Antibody variants against a DUF2271 domain-containing protein

The site on this DUF2271 domain-containing protein from Pseudomonadota posed a problem of mixed chemistry. Its strands carried arginines right beside hydrophobic side chains, while the neighbouring loops offered charges of both signs and a stretch of small residues. The effects described here come from structure prediction, as do the structures themselves, and real binding may differ.

Target sequence: MLLSLPAQLRKYLLVGASLLAFALPAQAKEAVVLVQLNEYNGPEAYFHVYLVNPKGKFDRTLWVSGPDKIWWPDSKRWFGYHSRAREDVDGITGASTAPGARSVMRIDIDPALVDAGYKLRVETSVENADNVQTDAEVDLTKANQRQKIAGTGYVRYIRYKL

Starting antibody Fv: VH: EVQLVQSGAEVKKPGSSVKVSCKASGGSISDVDISWVRQAPGQGLEWMGGIIVPLRLANYAQKFQGRVTITADESTSTAYMELSSLRSEDTAVYYCARFERNPKTEKVSWGQGTLVTVSS VL: NFMLTQPHSVSESPGKTVTISCTRSSGSIGDDDVYWYQQRPGSAPTTVIYRNDKRPSGVPDRFSGSIDSSSNSASLTISGLKTEDEADYYCQSTDNDLIILVFGGGTKLTVL

The two are predicted to dock like this:
Amino acid sequence: MLLSLPAQLRKYLLVGASLLAFALPAQAKEAVVLVQLNEYNGPEAYFHVYLVNPKGKFDRTLWVSGPDKIWWPDSKRWFGYHSRAREDVDGITGASTAPGARSVMRIDIDPALVDAGYKLRVETSVENADNVQTDAEVDLTKANQRQKIAGTGYVRYIRYKL
Amino acid sequence: EVQLVQSGAEVKKPGSSVKVSCKASGGSISDVDISWVRQAPGQGLEWMGGIIVPLRLANYAQKFQGRVTITADESTSTAYMELSSLRSEDTAVYYCARFERNPKTEKVSWGQGTLVTVSS
Amino acid sequence: NFMLTQPHSVSESPGKTVTISCTRSSGSIGDDDVYWYQQRPGSAPTTVIYRNDKRPSGVPDRFSGSIDSSSNSASLTISGLKTEDEADYYCQSTDNDLIILVFGGGTKLTVL
């Protein structure tokens, strides 16, 4: 019965099925990232949450806490990455964060990046104070969900839920 | 201004369960913590447990571990506390408290309380 | 796990000043924020102090909070006492994770 079909028609049937599989994009899933700052003495912090790929390189910015672009260069490592990547961070930029405050970010993350060697990294800057280039860093894994990951400077801890 | 409205008083038999609701109006619960606190007649405030709503991370006082479940529904701005295996000692007014975690505007709001009476 | 200890009762005359103590049994009082609640009979608690020493909008400035590392305690001070201040007062500590809360046993304030 299949032998009665032209070879070219069988080829189109296979291609049709493959196109349907390719037409179903991976659906990004909302993750929650929570950043708790220490009660340091000073002005509100600007911080930048970004992904680092398995090779240790910048992947993309996930969140910018601090809307005034004049201050972004103070986060020197992140700003260098952001500028070279020519990112559009409209829609992922929020208010700066006060000492002792908690910032909750709702971020779309591709599920394929989980348990795949990616990391979340935070760089933090405060006016007239040292910036902290790796204020927090955590592997993006199912096992690390909701875990309290200590920061190194202005960040007291970070948690996330996938 | 956020107000917390709790479900009405309940009378329960020993061994049953109760589920108390706490609905926020004039605001959301999407970036808050909710605690549940009870007060037996003539007694002080007793913390039962709480939830970090955006993380769905609940914790319970050791006394209630295994009997209490605290949940939240962000779409309806409502938190819930369910207490099982009720005994007469569980007769109390049950309060929810909403902790806003912004240092500039930080507020703690209390619900009006829900009387739960456990009697045979 | 720590406990907060308050005096069972305090009393003072109208116009005077009262201080209600809240002593932490282990760890440092300064490690976690302290809240103070006022509760009148038949009513829900209301917050009079948050984060150690801050007043919510609408709370009179005669209410003040403090912490003292040397005695490992927090204090609620009410100056210019009024008869309407007669209530139960609870201290509460919260860790910065906001997962575990500890209440003091409460203090009955009588204004004589």
């Amino acid at each position: 019965m299949l032998l009665s079909l032209p070879a070219q028609l069988r080829k189109y049937l296979l291609v049709g099925a493959s196109l349907l599989a390719f037409a179903l994009p991976a659906q990004a899933k909302e993750a929650v990232v929570l950043v708790q700052l220490n009660e340091y003495n000073g002005p509100e912090a600007y911080f930048h949450v970004y992904l680092v790929n398995p090779k240790g390189k910048f992947d993309r910015t996930l969140w910018v806490s601090g809307p005034d672009k004049i201050w972004w260069p103070d986060s020197k490592r992140w700003f260098g990455y952001h500028s070279r990547a020519r990112e559009d961070v409209d829609g992922i930029t929020g208010a700066s964060t006060a000492p002792g405050a908690r910032s909750v970010m709702r971020i779309d993350i591709d599920p394929a990046l989980v348990d795949a060697g990616y990391k979340l990294r935070v760089e933090t800057s405060v006016e007239n104070a040292d910036n902290v280039q790796t204020d927090a860093e955590v592997d993006l894994t199912k096992a690390n969900q909701r875990q309290k990951i200590a920061g190194t400077g202005y960040v007291r801890y970070i948690r996330y839920k996938l | 201004e956020v107000q917390l409205v709790q479900s009405g008083a309940e009378v329960k038999k020993p061994g049953s369960s109760v589920k108390v609701s706490c609905k926020a109006s004039g605001g959301s619960i999407s970036d808050v913590d909710i605690s549940w606190v009870r007060q037996a007649p003539g007694q002080g405030l007793e913390w039962m447990g709480g939830i970090i709503v955006p993380l769905r991370l609940a914790n319970y006082a050791q006394k209630f571990q295994g009997r209490v479940t605290i949940t939240a529904d962000e779409s309806t701005s409502t938190a819930y506390m369910e207490l099982s295996s009720l005994r007469s000692e569980d007769t109390a007014v049950y309060y929810c408290a909403r902790f806003e975690r912004n240092p500039k505007t930080e507020k703690v709001s209390w619900g009006q309380g829900t009387l739960v009476t456990v009697s045979s | 796990n720590f406990m907060l200890t308050q005096p069972h009762s305090v009393s003072e005359s109208p116009g005077k000043t009262v201080t209600i103590s809240c002593t932490r049994s282990s760890g440092s009082i300064g490690d976690d924020d302290v809240y103070w609640y006022q509760q009148r009979p038949g009513s829900a608690p209301t917050t009079v102090i948050y984060r150690n020493d801050k007043r919510p909008s609408g709370v009179p400035d005669r209410f003040s909070g403090s912490i003292d590392s040397s005695s490992n305690s927090a204090s609620l001070t009410i100056s210019g006492l009024k008869t309407e201040d007669e209530a139960d007062y609870y201290c509460q500590s919260t860790d910065n994770d906001l997962i575990i809360l500890v209440f003091g046993g409460g203090t009955k304030l009588t204004v004589l």

HC and LC mark the antibody's heavy and light chains, and residues without either label belong to the target. Numbering is sequential along each chain and follows no antibody scheme. Each variant was compared with the working design, the best one up to that point.

1. Tryptophan in place of HC Ile52 and tyrosine in place of HC Pro54 sent computed binding sharply down. In CDR-H2, the isoleucine had only grazed Leu34 and Arg102, while the proline had rested on Val104. The variant could not be placed reliably on the target. There may have been too little room for two aromatic rings against the strands.

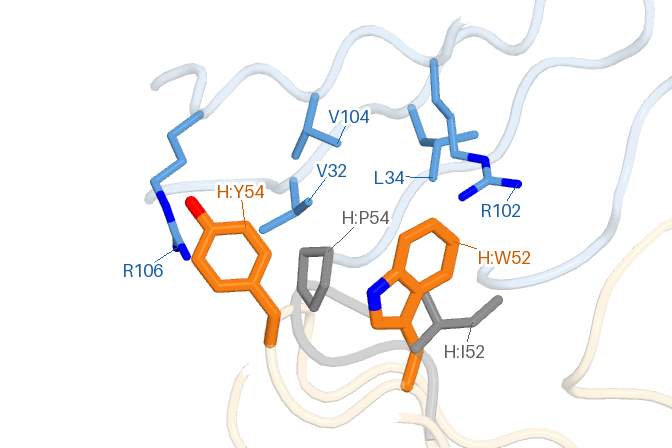
Tryptophan in place of HC Ile52 and tyrosine in place of HC Pro54 near Leu34, Arg102 and Val104, with old side chains gray, new ones orange and target residues blue. Dashes in these pictures mark polar contacts in a single prediction; the text follows the consensus of the predictions, so the two can differ.

2. Aspartate in place of HC Leu55, with glutamine in place of HC Lys104, was predicted to weaken binding greatly. The CDR-H2 leucine had nestled among Leu34, Arg159 and Tyr160, and the CDR-H3 lysine had formed a salt bridge with Glu44. No dependable complex emerged. Burying a carboxylate in the leucine's place was probably costly, though the lost charge pair could also have mattered.

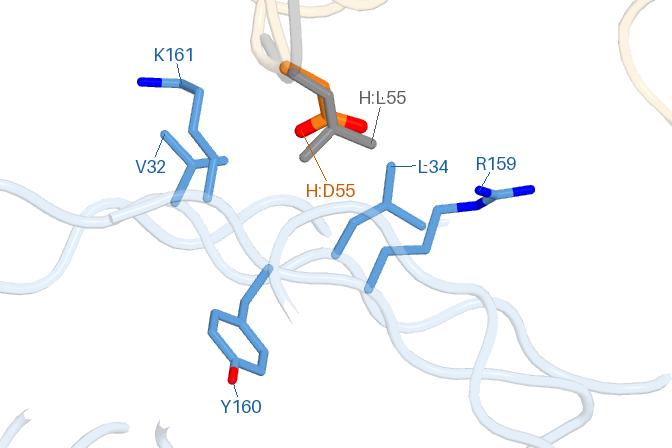
Aspartate in place of HC Leu55, overlaid on the earlier pose beside Leu34, Arg159 and Tyr160.

3. Proline in place of HC Ile52 and leucine in place of LC Asp33 were predicted to be strongly deleterious. The CDR-L1 aspartate had sat close to the like charge of Glu39, yet with both mutations the binding geometry became uncertain. Proline may have distorted CDR-H2 enough to outweigh any relief from that repulsion.

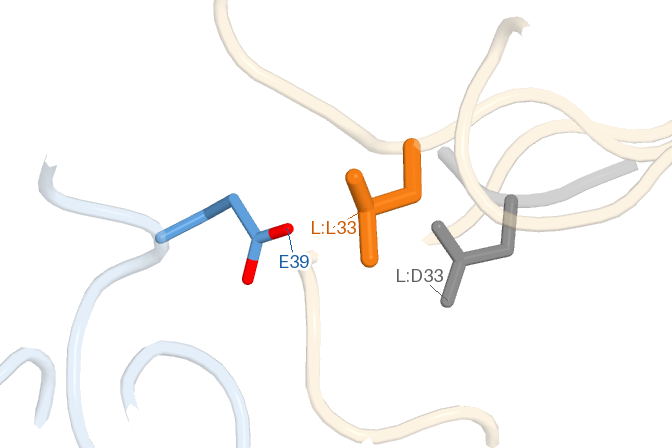
Leucine in place of LC Asp33, shown with Glu39.

4. With methionine in place of HC Asp31 and tyrosine in place of HC Asp33, computed binding fell steeply. Both CDR-H1 aspartates had formed salt bridges with Arg102, and the variant had no convincing fit. Stripping both acidic partners from that arginine was a likely cause.

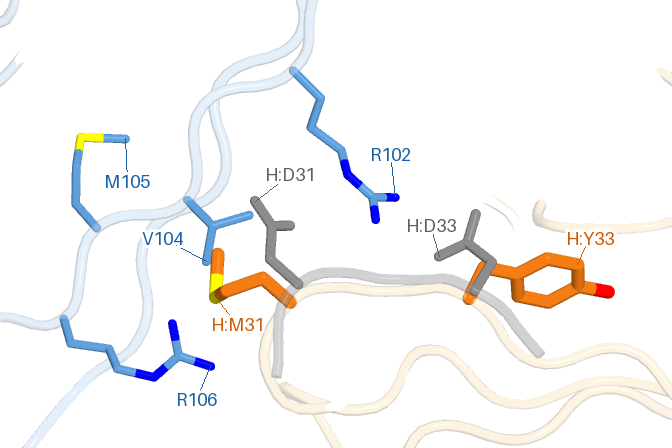
Methionine in place of HC Asp31 and tyrosine in place of HC Asp33, overlaid on the earlier pose near Arg102, Val104 and Arg106.

5. Leucine in place of HC Val32 and glutamine in place of LC Asn96 were predicted to diminish binding severely. The CDR-H1 valine had merely brushed Arg102, and the CDR-L3 asparagine had made a backbone hydrogen bond to Tyr157. The variant's placement was unreliable, and these modest contacts did not explain so large a loss.

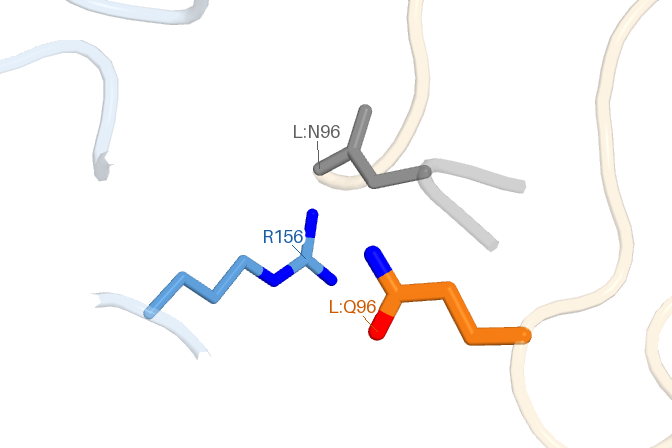
Glutamine in place of LC Asn96, overlaid on the earlier pose near Arg156.

6. Tryptophan in place of HC Ile52, now with glutamine in place of HC Arg101, drove computed binding far down. The CDR-H3 arginine had lain against Arg102, and no trustworthy new contacts could be assigned. All three designs that altered HC Ile52 had fared badly, suggesting a constrained position, although each carried a second mutation.

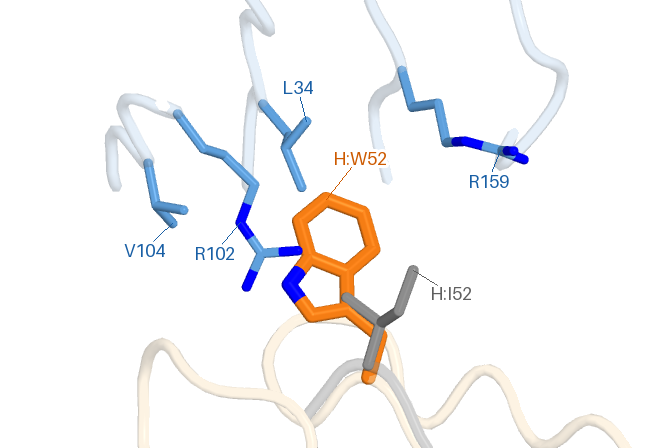
Tryptophan in place of HC Ile52, overlaid on the earlier pose among Leu34, Arg102, Val104 and Arg159.

7. Serine in place of LC Asp33 and glutamate in place of LC Asn96 were predicted to strengthen binding. The serine hydrogen bonded to Glu39, where two negative charges had faced each other. The glutamate traded the backbone hydrogen bond to Tyr157 for one to Arg156 and added a salt bridge with Lys148. Nearby, LC Asp32 paired with Arg156, while LC Asp97 stopped packing against Tyr157. Better charge matching at either position could account for the gain, and this became the working design.

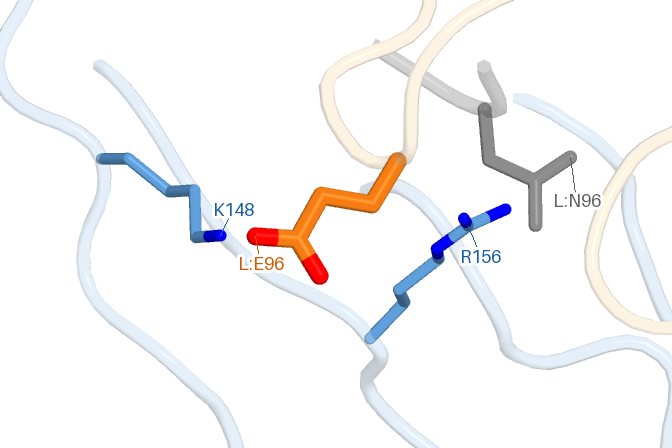
Glutamate in place of LC Asn96 near Lys148 and Arg156, with the previous binder overlaid on the new pose.

8. Tryptophan in place of HC Asp31, together with serine in place of HC Lys104, was predicted to be deleterious. In the working design, the aspartate had touched Val104 and made its salt bridge with Arg106. Tryptophan spread across Val104, Met105 and Arg106 without that bridge, and the serine lost Glu44 and found no stable partner. The extra packing apparently did not repay the polar contacts given up.

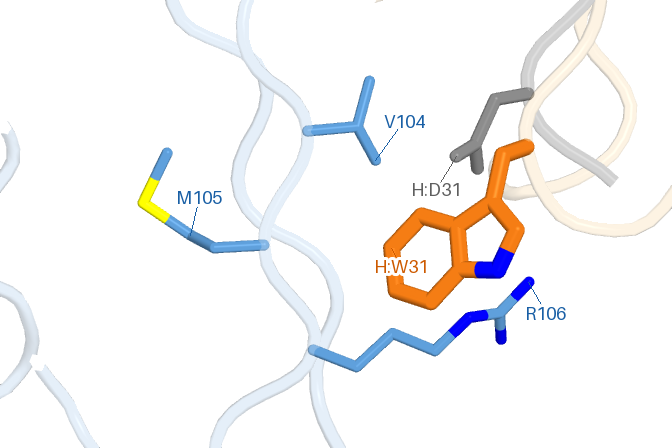
Tryptophan in place of HC Asp31, shown with Val104, Met105 and Arg106.

9. Methionine in place of HC Pro103 and tryptophan in place of LC Leu98 were predicted to be roughly neutral. In CDR-H3, packing shifted from Gly100 and Ala101 to Ala98 and Ala101. In CDR-L3, the leucine's contact with Gln36 gave way to tryptophan contacts with Glu39, Gly100 and Arg156. The larger side chains seemed to exchange contacts for others of similar worth, and neither was kept.

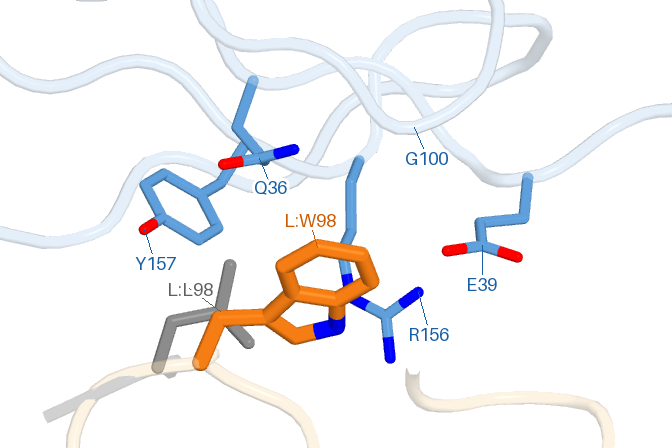
Tryptophan in place of LC Leu98, shown with Gln36, Glu39, Gly100 and Arg156.

10. Glutamine in place of HC Leu55 and glycine in place of HC Leu57 made computed binding drop sharply. HC Leu55 had covered Val32, Leu34, Arg159 and Tyr160, while HC Leu57 had leaned on Arg146 and Arg159. The variant had no well-defined position, plausibly because CDR-H2 had lost much of its hydrophobic surface. Even arginine offers such a surface something to pack against, along its aliphatic stem.

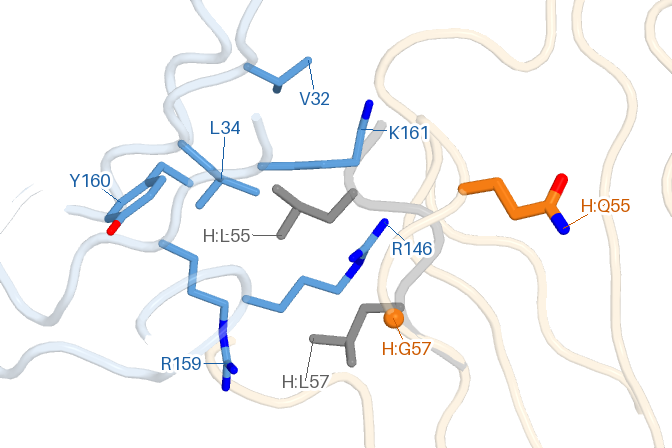
Glutamine in place of HC Leu55 and glycine in place of HC Leu57, overlaid on the earlier pose near Leu34, Arg146 and Arg159.

11. Aspartate in place of HC Ser30 and threonine in place of HC Asp33 were predicted to weaken binding greatly. The CDR-H1 serine had made a backbone hydrogen bond to Arg106, and HC Asp33 had paired with Arg102. No credible complex resulted, suggesting that an acid elsewhere in the loop could not stand in for that pairing.

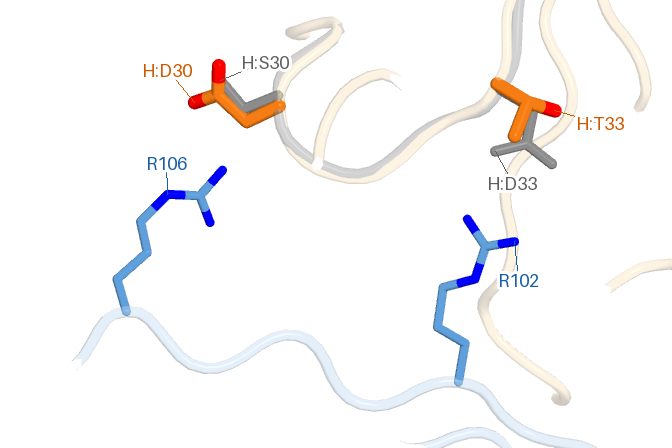
Aspartate in place of HC Ser30 and threonine in place of HC Asp33, overlaid on the earlier pose with Arg102 and Arg106.

12. With threonine in place of HC Val32 and asparagine in place of HC Asp33, computed binding went far down. Both original residues had contacted Arg102, the valine only faintly, and the variant's placement was uncertain. Since both mutations nearly preserved shape, the missing charge was the likeliest cause, though HC Val32 might also have supported the loop.

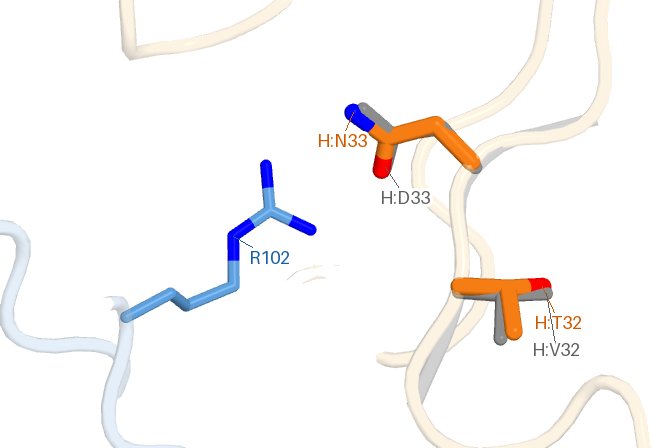
Threonine in place of HC Val32 and asparagine in place of HC Asp33, overlaid on the earlier pose beside Arg102.

13. Tyrosine in place of HC Leu55 and glycine in place of LC Ser33 were predicted to be highly deleterious. The leucine had fitted against Val32, Leu34, Arg159 and Tyr160, and the serine had hydrogen bonded to Glu39. No reliable arrangement was found. Tyrosine may have been too bulky for that patch, and glycine also removed the serine's hydroxyl.

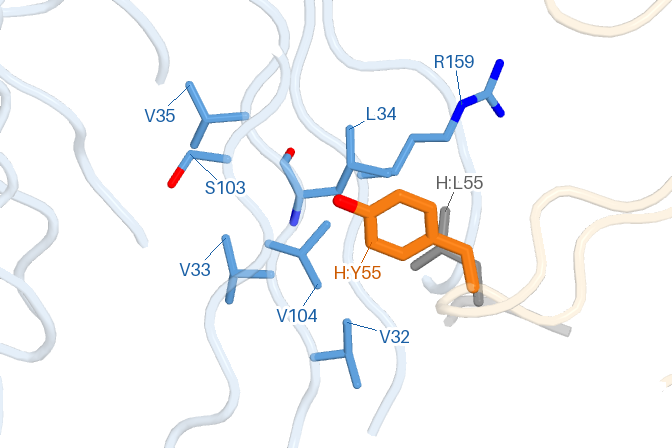
Tyrosine in place of HC Leu55, overlaid on the earlier pose near Val32, Leu34, Val104 and Arg159.

14. Asparagine in place of HC Asp31 and phenylalanine in place of HC Glu106 were predicted to boost binding greatly. Asparagine stayed against Val104 and hydrogen bonded to Arg106, so a charge seemed dispensable there. In CDR-H3, the glutamate had lacked a steady partner, whereas phenylalanine lay on Gly100 and Ala101, whose small size leaves backbone accessible to a ring. HC Pro103 left Ala101 for Thr97 and a main-chain hydrogen bond with Ala98, and HC Lys104 gained packing against Glu44. Neither mutation was tested alone, and both entered the working design.

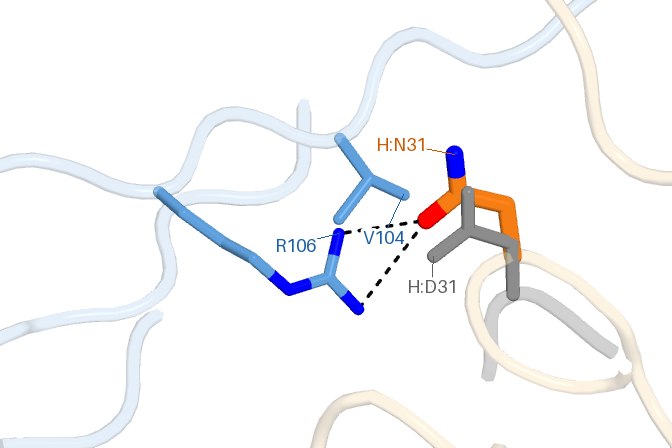
Asparagine in place of HC Asp31, shown with Val104 and Arg106.

15. Threonine in place of HC Pro103 and leucine in place of LC Ile99 brought computed binding up. Threonine gave up the Thr97 contact but packed against Ala98 and hydrogen bonded to its backbone, which a proline side chain cannot do. The CDR-L3 leucine settled onto Arg159, which isoleucine had scarcely reached. HC Ile52 closed onto Arg102, and HC Arg101 gained hydrogen bonds to Gln36 and the Arg102 backbone. These gains apparently outweighed the loss of HC Lys104 packing on Glu44 and of LC backbone hydrogen bonds to Arg156 and Tyr157. Both mutations were kept.

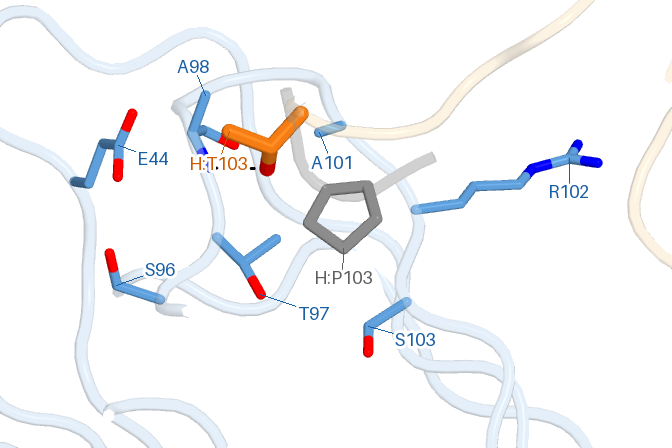
Threonine in place of HC Pro103, shown with Thr97, Ala98 and Ala101.

Design 15 was the best overall, combining the mutations of designs 7, 14 and 15. Its interface was modelled with confidence, and its computed binding stood far above that of the start.

Its sequence: VH: EVQLVQSGAEVKKPGSSVKVSCKASGGSISNVDISWVRQAPGQGLEWMGGIIVPLRLANYAQKFQGRVTITADESTSTAYMELSSLRSEDTAVYYCARFERNTKTFKVSWGQGTLVTVSS VL: NFMLTQPHSVSESPGKTVTISCTRSSGSIGDDSVYWYQQRPGSAPTTVIYRNDKRPSGVPDRFSGSIDSSSNSASLTISGLKTEDEADYYCQSTDEDLLILVFGGGTKLTVL

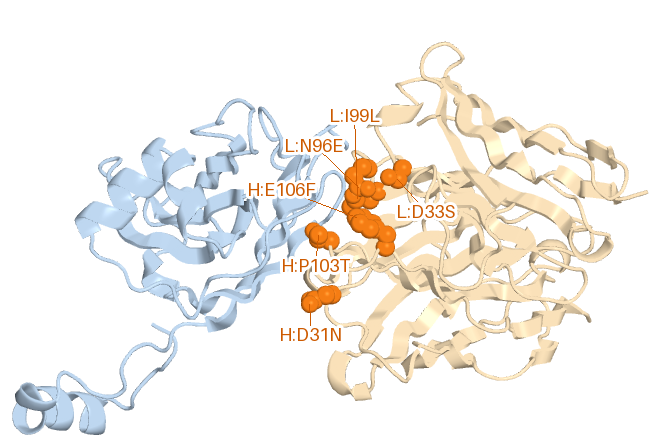
The whole final complex, with the target pale blue, the binder pale orange and side chains that differ from the start as orange spheres.

The predictions favored a binder that met the target's basic residues with well-placed acids: HC Asp33 and LC Glu96 at Arg102, HC Glu74 at Arg106, LC Asp32 at Arg156, and LC Asp97 at Lys148 and Arg156. Beside these, they favored moderately sized nonpolar side chains, with HC Leu55 on the patch around Leu34, supported by HC Ile52, HC Pro54, HC Leu57 and LC Leu99. The loop from Ala98 to Ala101 suited a hydroxyl at HC 103 and an aromatic ring at HC 106, while neutral hydrogen bonders served at HC 31 and LC 33. Because mutations came in pairs, these preferences remain inferences. With that caution, the predictions argued against removing the charge of HC Asp33, making HC Leu55 polar or aromatic, putting tryptophan or proline at HC 52, and facing Glu39 with another acid.